# Shaping a nanobody against a cupin

A histidine, polar and able to form hydrogen bonds, sat among the methionines, leucines and tyrosines on one face of a cupin from Gammaproteobacteria. That largely hydrophobic face was the target for a nanobody, mutated one position at a time, with each variant compared against the best design so far, the incumbent. Every structure and binding effect described here was predicted, and none was measured.

Target sequence: MKNFYFCKILSLLVLIVWSGQLYAADAPLNTTFELPAMLQGQEMRIVEVNLAPGQASSPHRHNAHVYVYVLQGEVEMQVRGGPIRRLKVGDTFYELPDDIHQVSRNVSTSAPAKFLVHMIKKAGEPATVPVP

Starting nanobody: QVQLVESGGGLVQAGGSLKVSCAASGRTFIILIFAWFRQAPGKEREFVSGIFIGGSTKYADSVKGRFTISRDNTKNTVSLQMDSLKPEDTAVYYCAALVVFLPVTRSNPAGVYWGQGTQVTVSS

Here is the predicted structure of the unmutated complex.
Amino acid sequence: MKNFYFCKILSLLVLIVWSGQLYAADAPLNTTFELPAMLQGQEMRIVEVNLAPGQASSPHRHNAHVYVYVLQGEVEMQVRGGPIRRLKVGDTFYELPDDIHQVSRNVSTSAPAKFLVHMIKKAGEPATVPVP
Amino acid sequence: QVQLVESGGGLVQAGGSLKVSCAASGRTFIILIFAWFRQAPGKEREFVSGIFIGGSTKYADSVKGRFTISRDNTKNTVSLQMDSLKPEDTAVYYCAALVVFLPVTRSNPAGVYWGQGTQVTVSS
């Protein structure tokens, strides 16, 4: 068994002119790799999500095991039918394949929030599906 | 780097019980999945059981109802309680983990790691 390397790095060049230096910024992490045989036909997708101040998503589902890890800021998250969780840097949130993500919002009106989303899902299927 | 170390293997009579454990150590990481695989002599390695970080479990049909997987996220350990053991359960049992390193890097954002295995022998 070998570790996956990030073999296709799509570098989004963002020209940041500060102090007279030109910087190239990498795109937010968004990678997929194949899983062991017990999960054949499935893939792991890791996505870095940024929420602007006050931003919220609409209710949605992933049809996946989802693990969230908060990197920056503070967010509220809720699976439909469960409690609203307030999450800070280092806090985690988990969704089951049949869960509906009812609330996902940045609680700050002035600062962005950032979190990692790790999805174990069927290969080739959408990462996010809106629901009413 | 993550190192997985299994323990608790041994010899047990058919119908008996045994618990194997696996501890993960290394730099800062999150283990999304712990899993047990096994390999009997002359056979391919096969899935036994898995447990997701949120507690959801999966079992191979051949062990369902007899084996119970559990994890301790504080200690980064996984255990497999094996009850009603049969001679067919004789194998080397391997711990596996799907690991995400923190902070996430582009060169090694996640990977699957394996232990060295522990022998379980079920005598008739």

Residues are numbered sequentially along each chain, without an antibody numbering scheme.

## CDR2 and the target's aromatic side chains

Round 1 made G54->N in CDR2, where the glycine only grazed target Y94. The variant underperformed in silico. It had no reliable pose, so contacts could not explain the result, though the loop may have needed glycine's flexibility or small size.

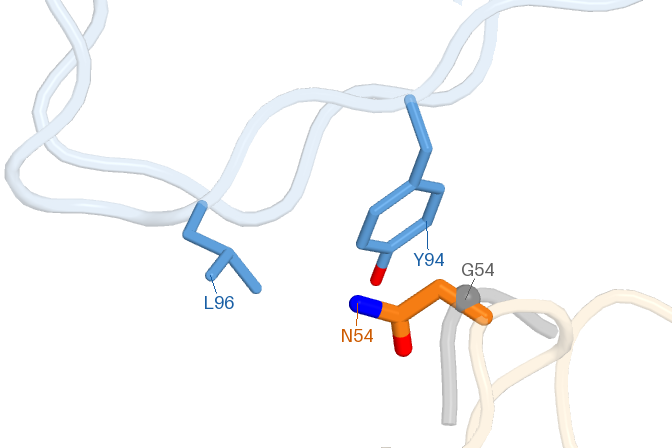
G54->N near target Y94 and L96, with the old side chain in gray, the new one in orange and target residues in blue. In every panel, a dashed line is a polar contact in that particular model; the description keeps to bonds found in a majority of the models.

Round 2 tried F52->L, replacing a CDR2 ring that lay against target H65 and I120. Computed binding went down sharply, and the nanobody could not be placed with confidence. Leucine is also hydrophobic, which suggested that the broad, flat shape of the ring mattered.

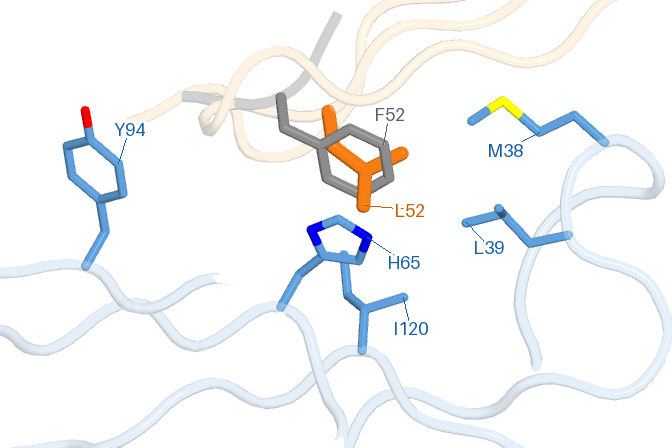
F52->L with target M38, L39, H65, Y94 and I120.

Round 3 exchanged the same ring, the partner of target H65 and I120, through F52->T. This variant ranked far worse, again without a dependable pose. A short, polar side chain probably could not cover the surface that phenylalanine had.

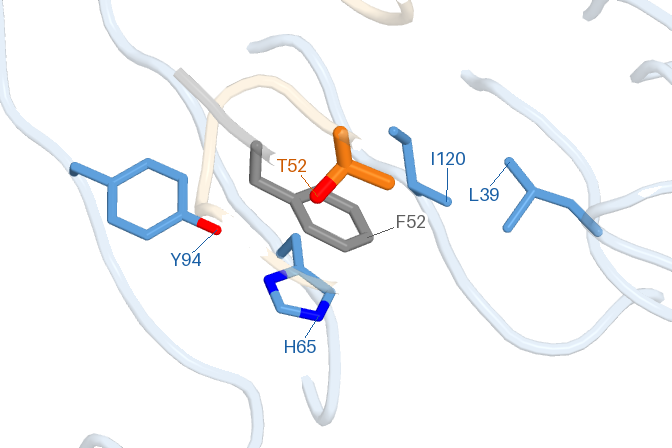
F52->T with target L39, H65, Y94 and I120.

## Around the target's M38 and L39 loop

In round 4, I33->F altered a CDR1 residue that touched target M38 and I120. The variant came out ahead in the prediction and became the incumbent. The new ring kept target M38 and traded I120 for L39. It likely offered a wider surface to the loop's hydrophobic side chains.

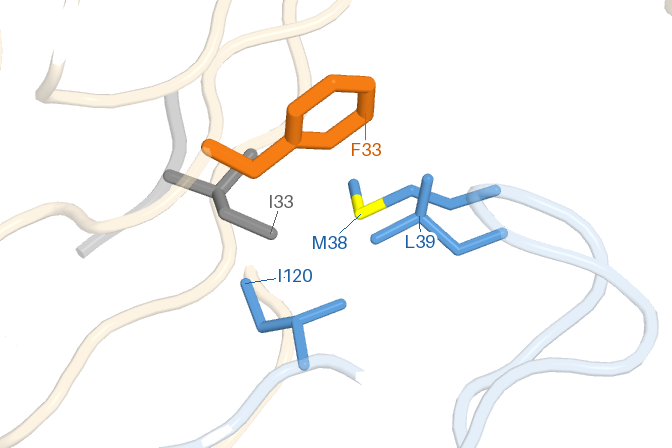
I33->F with target M38, L39 and I120.

Round 5 made V112->L in CDR3, where valine rested on target P36 and M38. Computed binding went down, although leucine kept both partners. Elsewhere, binder V104 reached target Y69 as binder I30 lost it, and binder R106 formed a salt bridge with target E48. These changes gave no clear explanation, but valine's compact, branched shape may have fitted better.

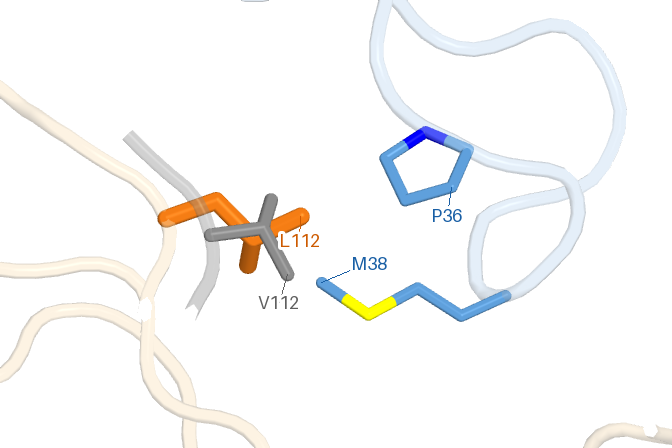
V112->L beside target P36 and M38.

Round 6 tested F52->Y on the CDR2 ring, which by then touched target L39 as well as H65 and I120. The variant ranked about level, and the incumbent stayed. Tyrosine held the same partners, while binder framework residue F37 picked up target A37. Set beside leucine and threonine, this pointed to a need for an aromatic ring, with the hydroxyl merely tolerated.

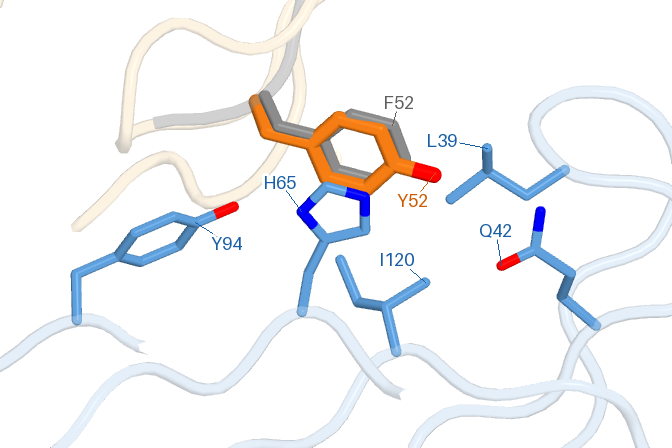
F52->Y with target L39, Q42, H65, Y94 and I120.

Round 7 introduced A35->S at the end of CDR1, where alanine just brushed target M38. Computed binding was essentially unchanged, and the mutation was not kept. Serine was equally peripheral, so a small side chain of either kind seemed acceptable. New contacts from binder F37 to target A37 and from binder L98 to target M38 brought no evident benefit.

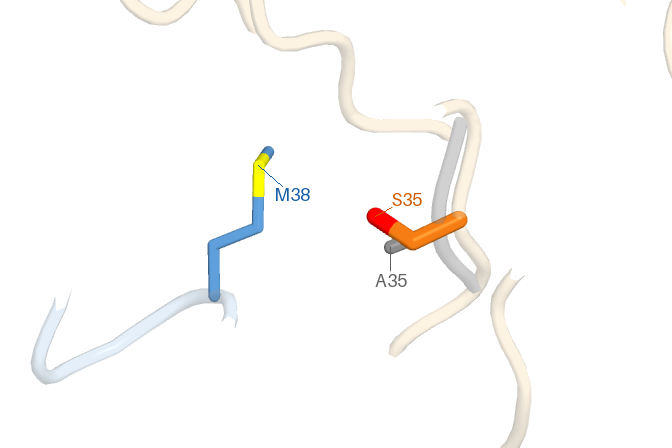
A35->S near target M38, with the old binder laid onto the new pose.

Round 8 returned to the valine on target P36 and M38 with V112->P. The variant was expected to be a weaker binder. Proline kept those partners, but the pose shifted: binder P109 gained target F33 and M44, while binder L98 lost target L35, M44 and I120. Proline's constrained backbone may have reshaped CDR3 and pulled that central leucine away.

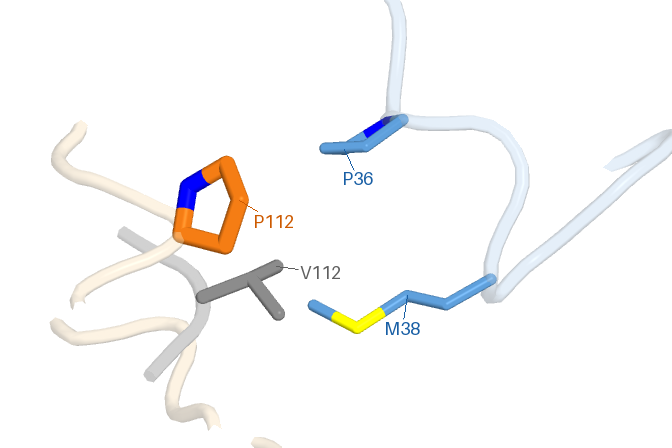
V112->P beside target P36 and M38.

Round 9 made A96->L at the base of CDR3, where alanine had only a marginal contact with target M38. It came out behind in the prediction. Leucine merely skimmed target P36, the pose moved, and binder F33 and V112 both lost target M38. The added bulk probably disturbed the packing around that methionine.

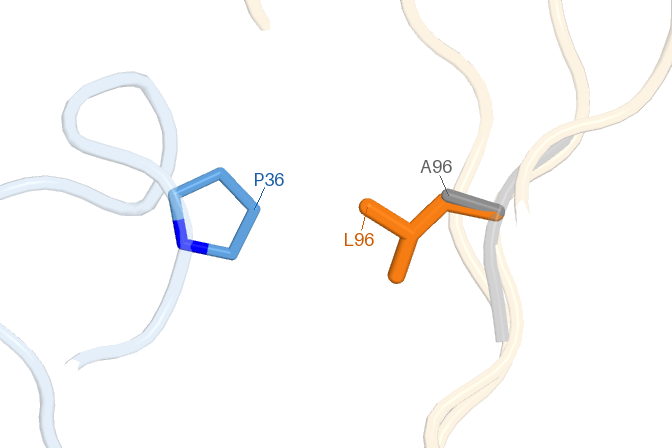
A96->L near target P36, with the old binder laid onto the new pose.

## The edges of the site

In round 10, R106->S replaced a CDR3 arginine that hydrogen-bonded to the backbone of target A27 and leaned on A27 and L29. The variant ranked worse. Serine retained only a faint contact with target L29, and binder I30 lost target Y69. Serine was presumably too short to supply the arginine's bond and packing in this pose.

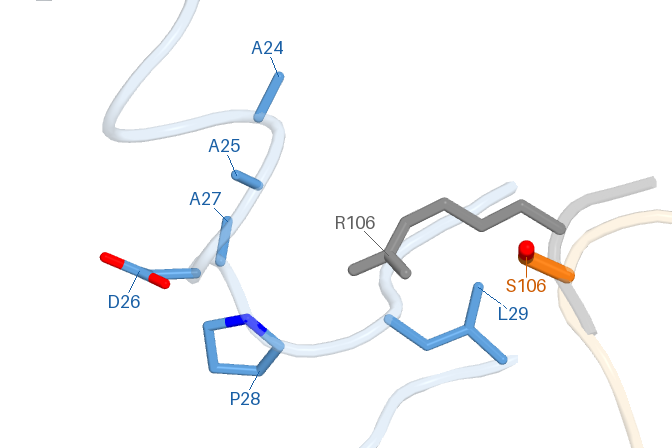
R106->S beside the target stretch from A24 to L29.

Round 11 tried K58->W in CDR2, where lysine lay against target L39. The variant was expected to be a much weaker binder, and no trustworthy pose emerged. The cause was therefore uncertain, though a rigid indole might not fit where a slim, flexible lysine could.

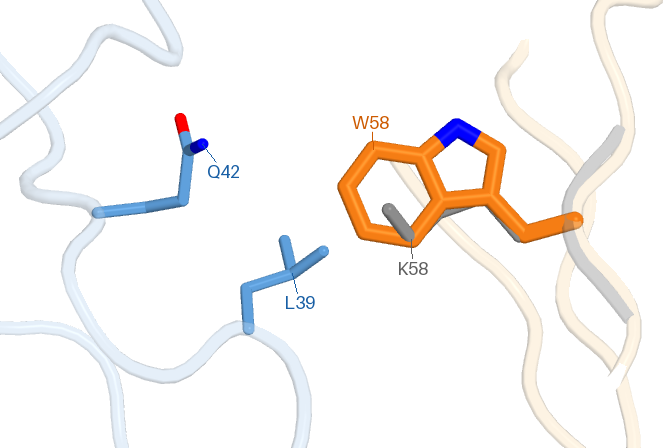
K58->W near target L39 and Q42, with the variant laid onto the earlier design's pose.

## CDR3 across the target's strands

Round 12 made V100->T, changing a CDR3 residue that sat against target H118. It outperformed the incumbent in silico and replaced it, carrying binder F33 along. Threonine still lay against the histidine and now hydrogen-bonded to it. Being close to valine in shape, it plausibly satisfied the polar ring without sacrificing fit.

The pose also shifted, so the bond may not have been the whole reason. Binder F37 gained target A37, and binder L98 gained target F33. Binder I30 lost target Y69, binder V104 lost target L116, and binder R106 gave up its bond to the target backbone.

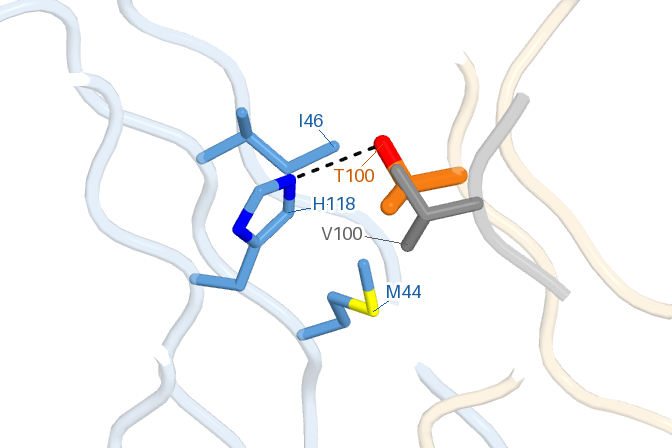
V100->T with target M44, I46 and H118.

Round 13 made P103->T at a CDR3 position with no consistent target contact. Computed binding went up, and this variant became the incumbent. Threonine itself only brushed target L29 and L116, but the pose changed and binder P109 settled against target I46. The benefit was probably indirect, with the loss of proline letting the loop rearrange.

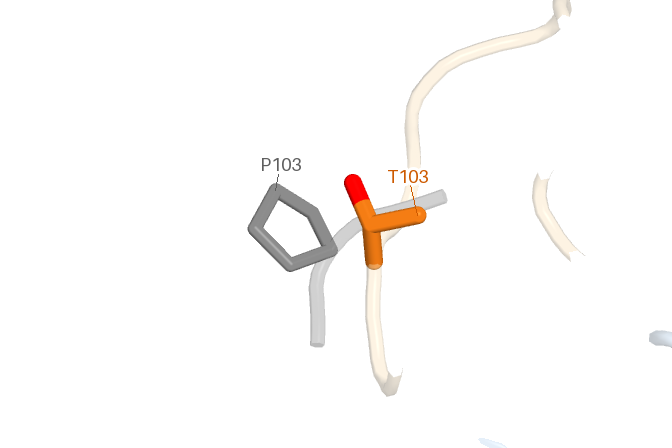
P103->T, with no target residue close enough to be drawn.

Round 14 tested L102->F, where the CDR3 leucine touched target Y69. The variant came out behind in the prediction and was dropped. Phenylalanine met the same tyrosine, and the salt bridge between binder R106 and target E48 appeared again. The contacts did not account for the decline, although the larger ring had found no additional partner.

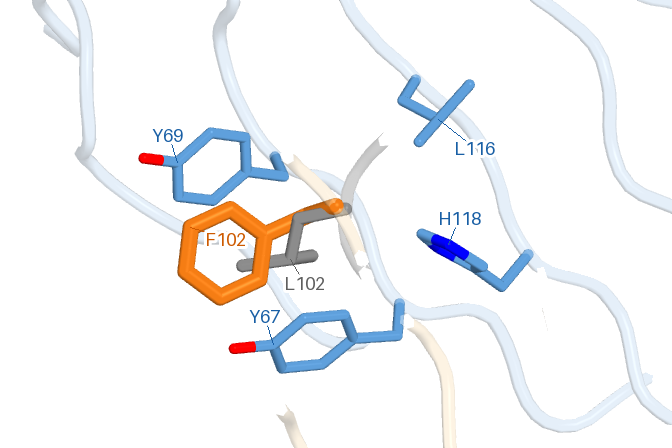
L102->F with target Y67, Y69, L116 and H118.

## CDR2 beside target H65

Round 15 applied F52->L to the updated incumbent, whose ring touched target L39, H65 and I120. The variant ranked far worse and yielded no credible pose. As this echoed round 2, the mutations gained in between had apparently not relieved the dependence on an aromatic side chain.

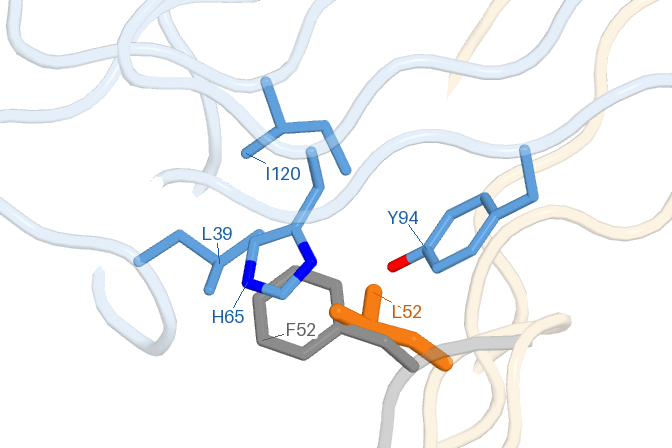
F52->L with target L39, H65, Y94 and I120.

## The whole interface

The best design was the one from round 13, combining I33->F, V100->T and P103->T. It ranked far better than the starting nanobody in the prediction, and its interface was modelled with confidence.

Final nanobody: QVQLVESGGGLVQAGGSLKVSCAASGRTFIILFFAWFRQAPGKEREFVSGIFIGGSTKYADSVKGRFTISRDNTKNTVSLQMDSLKPEDTAVYYCAALVTFLTVTRSNPAGVYWGQGTQVTVSS

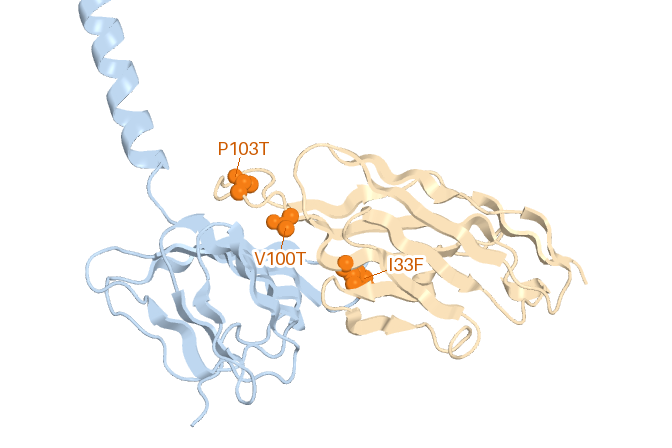
The final complex, with the target in pale blue, the binder in pale orange and the side chains that differ from the start as orange spheres.

## What the target wanted

The predictions favored broad hydrophobic packing with a well-placed polar group. Binder position 52 needed an aromatic ring, phenylalanine or tyrosine, against target L39, H65 and I120. At binder position 33, phenylalanine was preferred to isoleucine for covering target M38 and L39. Threonine suited binder position 100, where it could both touch and hydrogen-bond to target H118, and was preferred to proline at 103, probably for the sake of loop shape.

Binder L98 spanned target F33, L35, M38, M44 and I120, while binder I30, L32 and I53 gathered around target Y67. These positions were never mutated, so their importance was inferred from the modelled structure alone.

The predictions also favored keeping binder G54, K58, A96, L102 and V112. The larger side chains tried at those positions fared worse, as did proline at 112. Shortening binder R106 to serine was unfavorable when tested, although its backbone bond later disappeared, and its salt bridge to target E48 arose only in variants that ranked worse. Above all, the predictions argued against removing the aromatic ring at binder position 52 or placing tryptophan at 58.